User: The target is a bacterial dTDP-4-dehydrorhamnose 3,5-epimerase: MSSPNLHSTGQTSLFRNFVDAPIEGILVKPLPVHEDSRGWLMELYREDQAGDEPLPAMAYASMTLPGISRGPHEHAQQTDRFCFFGPSDFLIVLWDNRPSSPTFNNRMKLIVGQTSPSLIVVPHGVVHGYRNIGSDSGLILNLPDRLYMGPQRQEDVDEIRHELDPESPFHLDD

The starting design is a 65-residue minibinder: MKFKYAEINAVFTNADGRKTHVQVRIPINEDTTLTDVFDRALKVVAQFAKFFGDVTEVEMKIRFR

Predicted complex (target, then binder):
């Protein structure tokens, strides 16, 4: 069986015919930097600049080794606020997996991090994954609008992990 | 065996001077022509330009063999 247009032989389509185009509801913003003689400070969230952006409920940091990927995954209710500003650069890939979206099946690939400090707001139902494409460990901060495992950590994780599904169409290298 | 790709890196700059770096990989097989790659690249760049502003840099790396 074959549905692929440009795929190599021997595999079923690794694409769900994704279109490289903007995704409705994704927000990509530069991160503001305040510098002085001591170094710099970066604001990750300001209520008076957020408009209708979701209010963060928590914040976490992760360090990802060179060449390592996280995701792809999505959330049923959670909106992520990813902050990429270094060290290192990341390739982030986003897939619109919301069937009612006017941009359903659109895919965006962005280079973010040290060379392009960026804030990315990712609504629920948008699948996302990222890889450290530099030679140093890479830092990511996230300010999601939901608590991990809910209040007191008494709820199930709001995470649909496509990286654990061998039939997943969501692949960072496509 | 690995996929062969045309890799496109485009930088868009909006009216406020904000830059966005978009990457696109176009798979290449034995039926893919150079014109196919260029047509796909132009369409993709045009779509993102509507969203991120004027394209200010494009780098394309294409290998057929």
């Amino acid at each position: 069986m074959s549905s692929p247009n440009l795929h190599s032989t021997g595999q079923t389509s690794l694409f769900r015919n994704f279109v490289d185009a903007p995704i409705e509801g994704i927000l990509v913003k530069p991160l503001p930097v305040h510098e002085d003689s001591r170094g710099w400070l970066m604001e990750l969230y300001r209520e008076d600049q957020a408009g209708d952006e979701p209010l963060p409920a928590m914040a976490y940091a992760s360090m990802t080794l060179p060449g390592i990927s996280r995701g792809p995954h999505e959330h049923a209710q959670q909106t992520d606020r990813f902050c990429f500003f270094g060290p290192s650069d990341f390739l982030i890939v986003l897939w619109d997996n919301r069937p009612s979206s006017p941009t359903f099946n659109n895919r965006m690939k962005l280079i973010v991090g040290q060379t392009s400090p960026s804030l990315i707001v990712v609504p629920h139902g948008v699948v996302h994954g990222y890889r450290n494409i530099g030679s140093d460990s890479g830092l990511i901060l996230n300010l999601p609008d939901r608590l991990y495992m809910g209040p007191q950590r008494q709820e199930d994780v709001d995470e649909i992990r496509h990286e654990l599904d061998p039939e997943s169409p969501f692949h960072l290298d496509d | 065996m690995k996929f062969k790709y045309a890799e496109i890196n485009a930088v868009f700059t909006n009216a406020d001077g904000r830059k966005t770096h978009v990457q696109v990989r176009i798979p290449i097989n034995e039926d893919t022509t150079l014109t196919d790659v260029f047509d796909r690249a132009l369409k993709v760049v045009a779509q993102f330009a509507k969203f991120f502003g004027d394209v200010t840099e494009v780098e394309m790396k294409i290998r057929f063999r």

How does it sit on the target?

Advisor: All structures and outcomes here come from computation, with no experimental measurement behind them. The binder's second strand pairs with a target strand, with backbone hydrogen bonds from binder H21 to target I111 and from binder Q23 to target K109. Along that strand, R18, V22 and V24 touch target P30, L110 and D20, respectively. The binder's first helix lays V44, F48, F51 and F52 across a patch formed by target D20, A21, P22, V28 and M108.

User: What does V22→M + F51→N do to the binder?

Advisor: Predicted affinity decreases sharply, and the variant has no reliable placement on the target. Binder V22 rests against target L110, and binder F51 against target P22. A longer chain may crowd the first contact, or a small polar amide may cover the proline poorly, but the two effects cannot be separated.

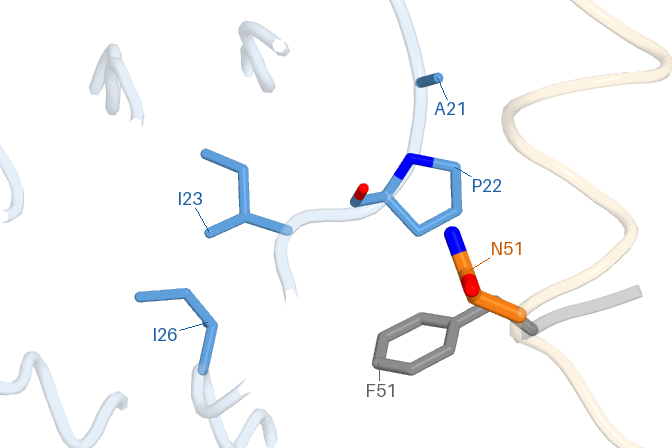
F51→N overlaid on the starting pose near target A21, P22, I23 and I26, with the old side chain gray, the new one orange and target residues blue. The close-ups each come from a single predicted structure, whose polar contacts are dashed; the text goes by what most predictions agree on, which may be fewer bonds.

User: And F48→I alone?

Advisor: It comes out far behind in the prediction, with no dependable pose. The F48 ring spans target D20, A21, P22 and M108. Isoleucine is also hydrophobic, but probably too short and branched to cover that surface.

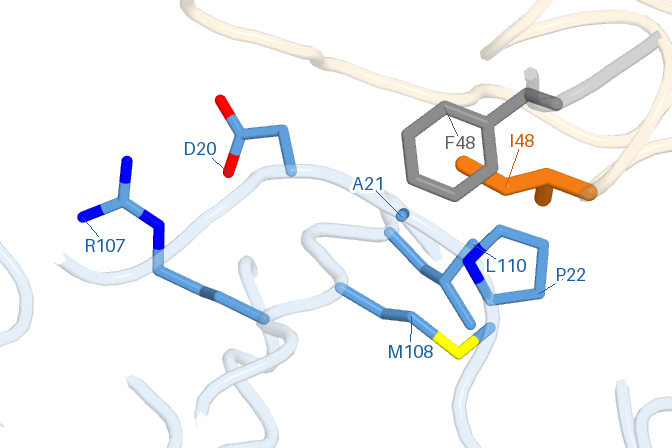
F48→I beside target D20, A21, P22 and M108.

User: What about F48→L?

Advisor: Predicted affinity again decreases steeply, and the binding geometry becomes uncertain. Leucine branches farther from the backbone than isoleucine, so the shared problem seems to be losing the broad, flat ring.

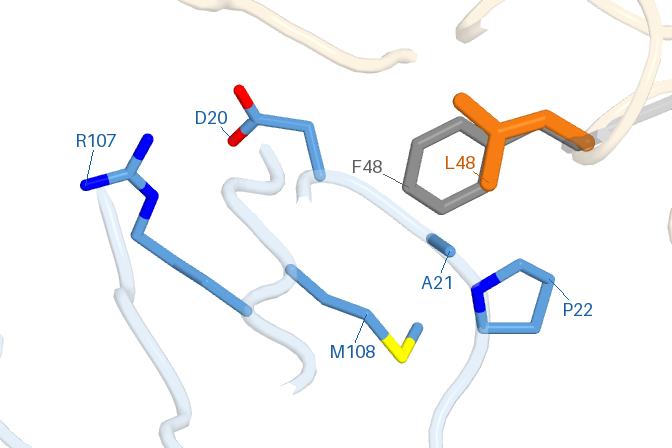
F48→L overlaid on the starting pose near target D20, A21, P22 and M108.

User: How does V44→K fare?

Advisor: Predicted affinity increases, making this variant the current lead. Where the helix's valine simply touches target D20, lysine hydrogen-bonds to that residue's backbone, plausibly securing the target loop. Elsewhere, binder R25 gains a backbone hydrogen bond with D20, and binder R18 bonds to the backbone of target V28 and touches K29. Binder F52 loses contact with target M108.

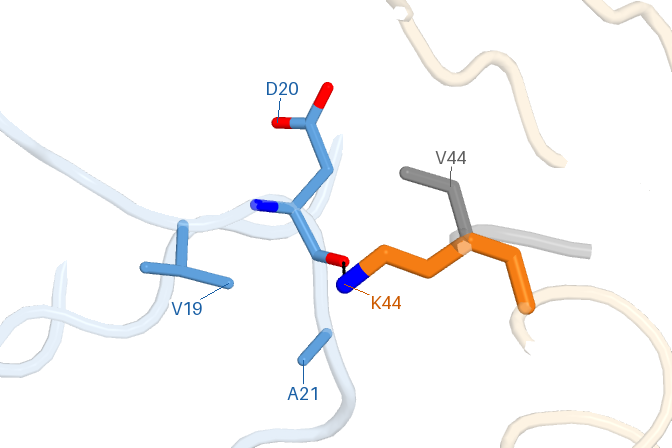
V44→K with target V19, D20 and A21.

User: Building on that, what of V22→L + R25→L + K44→P + F51→Y?

Advisor: This one falls far behind in the prediction and has no clear docking position. It removes the bond from K44 to target D20 and the R25 side chain that reaches target D173 and D174, while altering two hydrophobic contacts. Proline may also distort the helix, though no single substitution can be blamed.

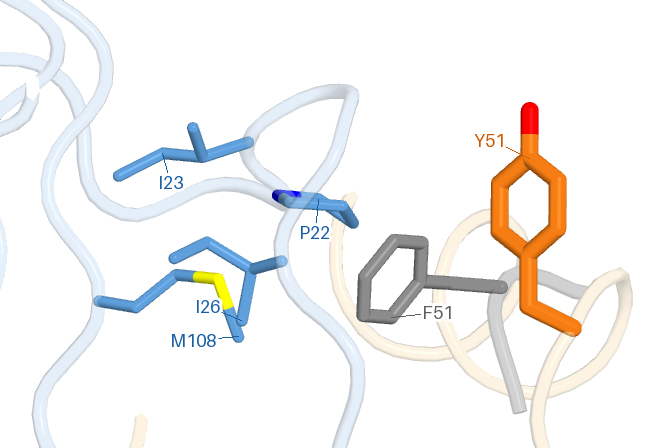
F51→Y overlaid on the lead's pose near target P22, I23, I26 and M108.

User: What happens with R18→E + T20→R + H21→L + V24→H?

Advisor: There is a large decrease in predicted affinity, and no trustworthy pose emerges. All four lie on the pairing strand. Glutamate reverses the charge beside target K29 and P30, and a bulky arginine replaces a threonine that only grazes target V28, L110 and S116. The side chains against target I111 and D20 change too, so the cause stays open.

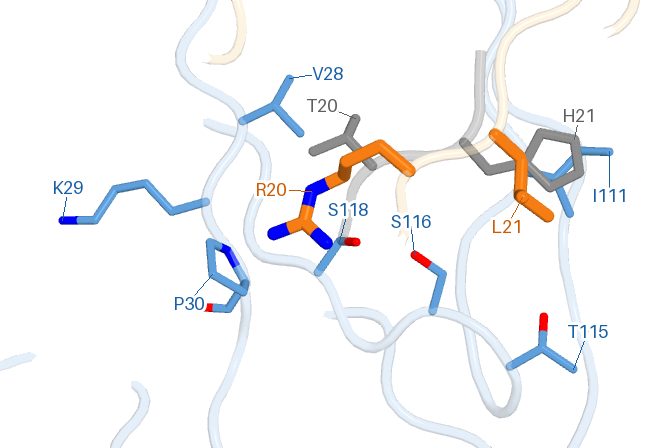
T20→R + H21→L among target V28, P30, I111, T115 and S116.

User: How about F52→Y?

Advisor: The variant comes out far behind in the prediction, without a settled binding mode. Binder F52 lies against target V28. Tyrosine adds only a hydroxyl, which suggests that this nonpolar spot lacks either room or a partner for it.

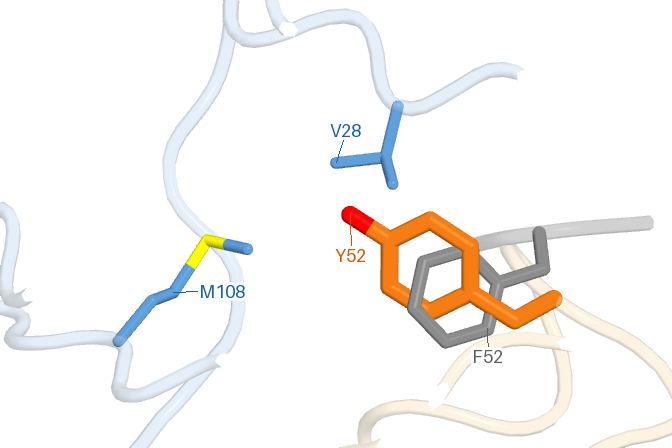
F52→Y next to target V28 and M108.

User: And K19→M + Q23→E + R25→K + F48→M?

Advisor: Predicted affinity decreases greatly, although the binder still docks. M19 and E23 keep their backbone bonds to target S116 and K109. K25 retains only the bond to target D173, losing D20 and D174. M48 touches target P22 but gives up A21 and M108, which fits the earlier results at 48 without isolating the cause.

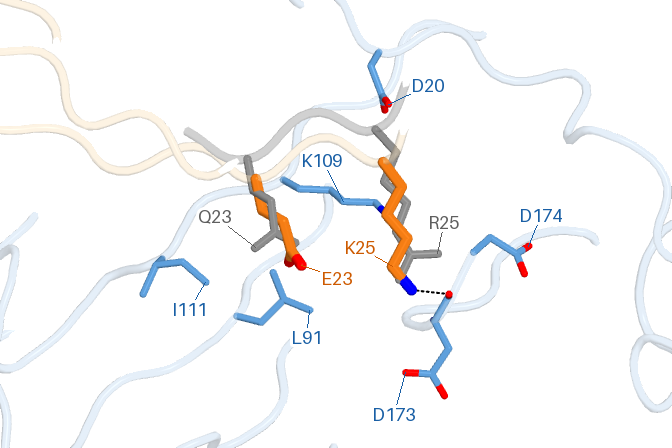
R25→K + Q23→E with target D20, K109, I111, D173 and D174.

User: What does Q23→A + F51→Y give?

Advisor: The prediction puts it far behind the current lead. Binder A23 preserves the backbone bond to target K109. Binder Y51 still touches target P22 and M108, but trades a nonpolar contact with I26 for a hydrogen bond to its backbone. That may be a poor exchange, or the shorter side chain at 23 may be responsible.

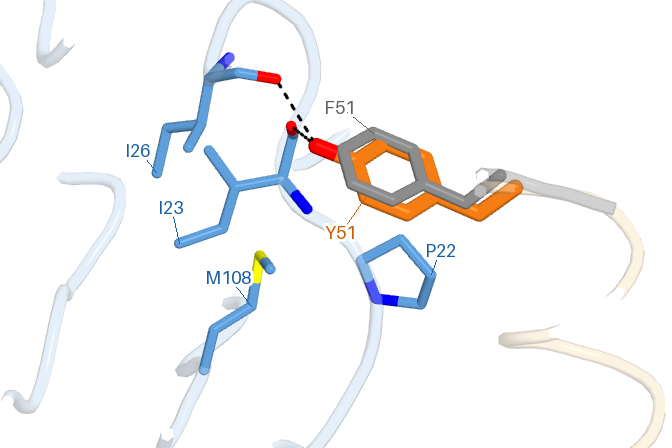
F51→Y beside target P22, I23, I26 and M108.

User: What about Q23→I + V45→A?

Advisor: This pair comes out ahead in the prediction and becomes the current lead. Binder I23 keeps the backbone bond to target K109 and adds a hydrophobic contact with target I111; isoleucine also suits strands. Position 45 has no lasting target contact either way, so I23 is the likelier contributor, though it is not tested alone. Binder R18 shifts from target V28 and K29 toward P32, and binder R25 loses its bond to target D173.

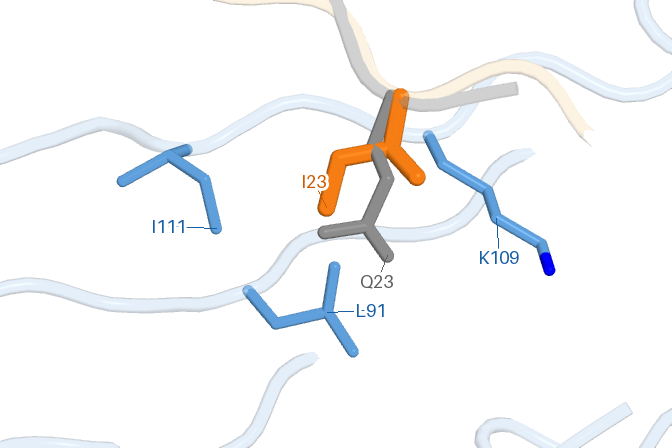
Q23→I with target L91, K109 and I111.

User: How does R25→Q + F48→R + F51→V + F52→Y compare?

Advisor: Predicted affinity decreases heavily, leaving no credible pose. All three helix phenylalanines over target P22, V28 and M108 change at once, including through F52→Y, which is unfavorable alone. Glutamine at 25 removes a positive charge near target K109, but any benefit is hidden.

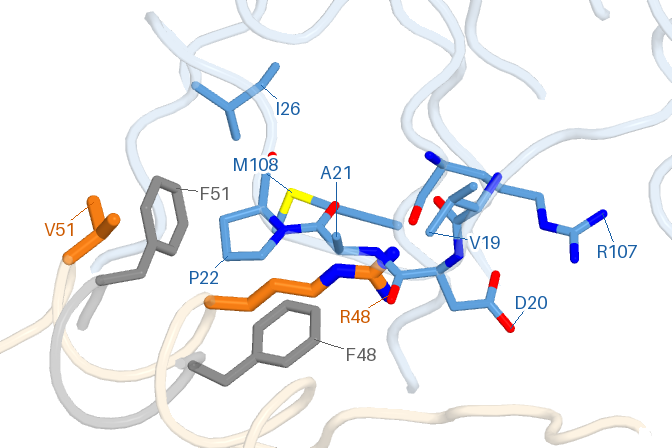
F48→R + F51→V overlaid on the lead's pose near target D20, A21, P22, I26 and M108.

User: And R18→Y + T20→M + V22→Y + I23→Y?

Advisor: It lands far behind in the prediction, and its position on the target is unresolved. Tyrosines replace the compact V22 and I23, which fit against target L110 and I111, while the side chains near target P30 also change. Crowding along the paired strands is a plausible explanation.

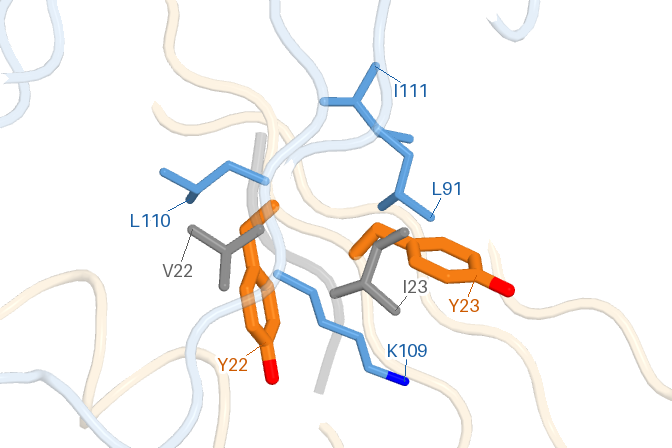
I23→Y + V22→Y near target L91, K109, L110 and I111.

User: What does R18→V do by itself?

Advisor: Predicted affinity is essentially unchanged, and the current lead stays. Valine keeps the contact with target P30 and loses the one with P32, so arginine's reach and charge appear dispensable here.

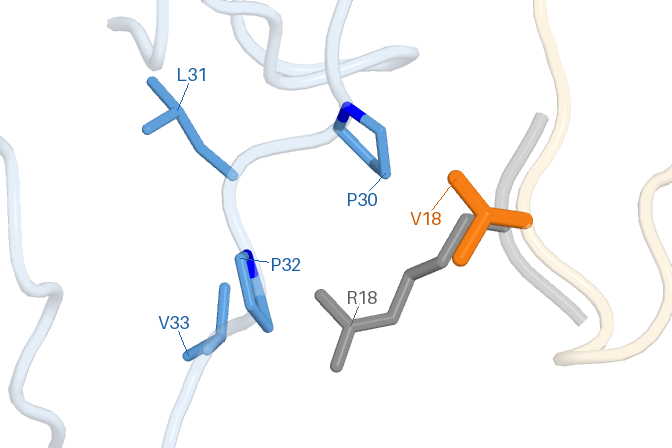
R18→V alongside target P30, L31, P32 and V33.

User: What about I23→M + F48→L + F51→Y + F52→L?

Advisor: A steep decrease in predicted affinity follows, with no convincing placement. Methionine changes the side chain against target I111, and the helix's whole phenylalanine cluster is altered. F48→L is already very costly alone, so this says little about the other three.

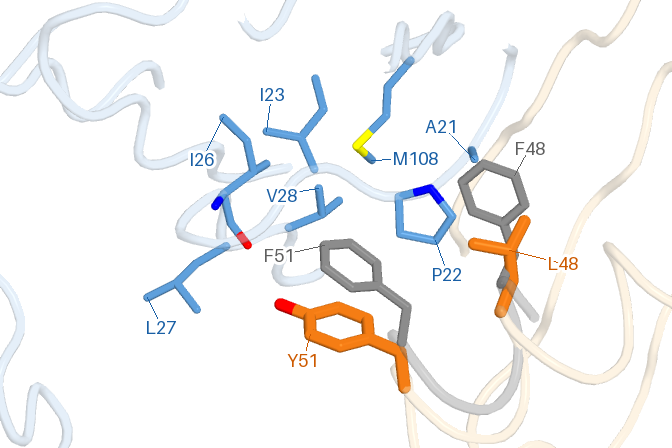
F51→Y + F48→L overlaid on the lead's pose near target A21, P22, I26, V28 and M108.

User: How does R18→N + H21→R + D54→G + F64→L turn out?

Advisor: Predicted affinity increases, and this is now the current lead. Binder R21 keeps histidine's backbone bond and side-chain contact with target I111. Its longer, charged side chain adds a salt bridge to target D89, a hydrogen bond to T115 and contact with S116. Binder N18 touches only target P30, positions 54 and 64 make no persistent target contact, and binder R25 regains its bond to target D173. R21 is the likeliest source of the gain, although no variant isolates it.

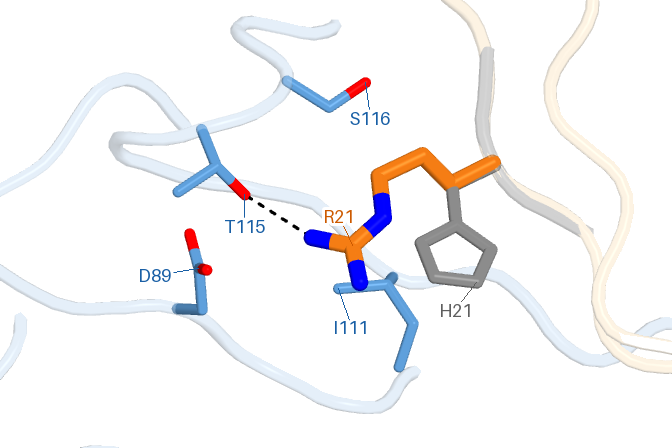
H21→R with target D89, I111, T115 and S116.

User: And F48→S?

Advisor: It trails far behind in the prediction, with no well-defined pose. Small, polar serine presumably leaves target A21, P22 and M108 uncovered, in keeping with the other replacements of this ring.

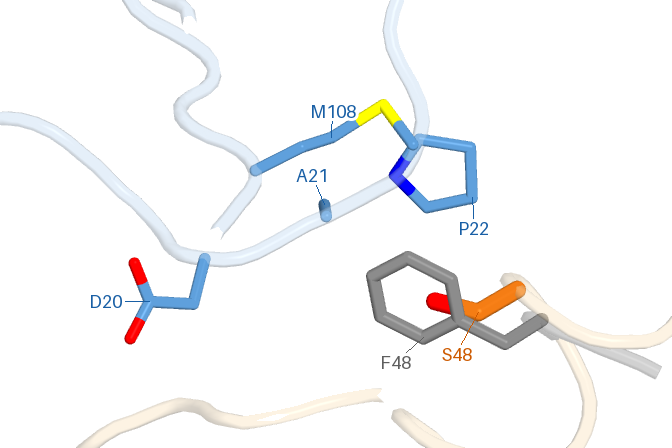
F48→S overlaid on the lead's pose near target D20, A21, P22 and M108.

User: What about F52→L?

Advisor: The prediction has it about level with the current lead, which is retained. Leucine still touches target V28, while binder R25 loses its bond to target D173. Taken with the tyrosine result, this suggests that position 52 needs a nonpolar side chain of suitable size, aromatic or not.

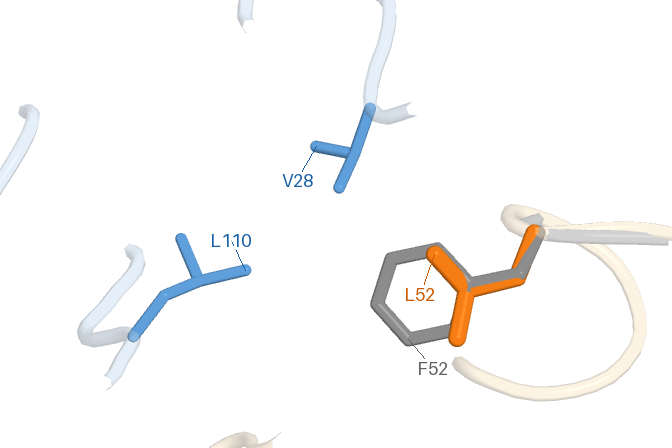
F52→L beside target V28 and L110.

User: What does Q47→R + F51→H do?

Advisor: Predicted affinity decreases, so neither substitution is kept. Binder R47 touches target P22 just as glutamine does. Binder H51 keeps P22 and bonds to the backbone of target I26, but loses the nonpolar contacts with I26 and M108. As with tyrosine, a polar bond may not repay the lost hydrophobic contact, though a cost from R47 cannot be excluded.

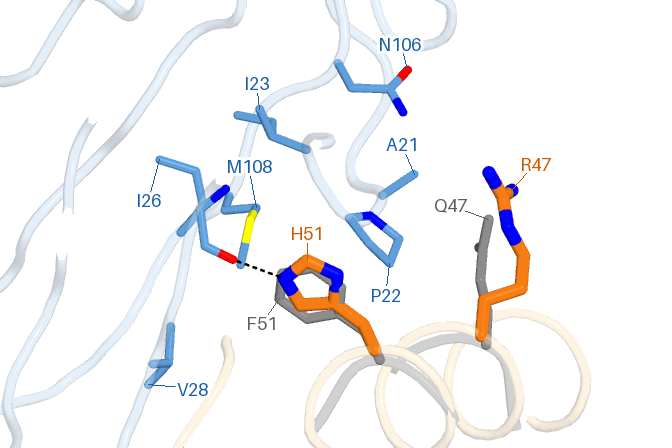
F51→H + Q47→R with target A21, P22, I26 and M108.

User: Which design is best overall, and what does this target want from a binder?

Advisor: The best carries R18→N + H21→R + Q23→I + V44→K + V45→A + D54→G + F64→L. It comes out far ahead of the start in the prediction, with a confidently modelled interface. Its sequence is: MKFKYAEINAVFTNADGNKTRVIVRIPINEDTTLTDVFDRALKKAAQFAKFFGGVTEVEMKIRLR

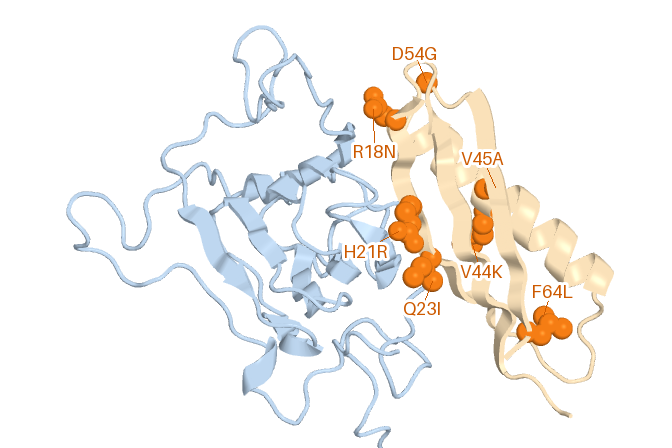
The whole final complex, with the target pale blue, the binder pale orange and side chains that differ from the start as orange spheres.

The predictions favor a binder strand paired with target K109 and I111, flanked by backbone bonds from binder 19 to target S116 and from binder 25 to target D20. On that strand, they favor arginine at 21 to reach target D89 and T115, and compact hydrophobic residues at 22 and 23 against target L110 and I111, although this evidence comes from combined substitutions. Position 18 tolerates a smaller, uncharged residue.

On the helix, they favor lysine at 44 to bond with the backbone of target D20, and phenylalanine at 48 over target A21, P22 and M108. Phenylalanine is also the safest choice at 51, since every variant changing it falls behind, though always alongside other substitutions. Position 52 accepts phenylalanine or leucine against target V28. The predictions argue against replacing the ring at 48, putting tyrosine at 52 and, less certainly, placing polar groups at 51 or crowding the pairing strand with large aromatic side chains.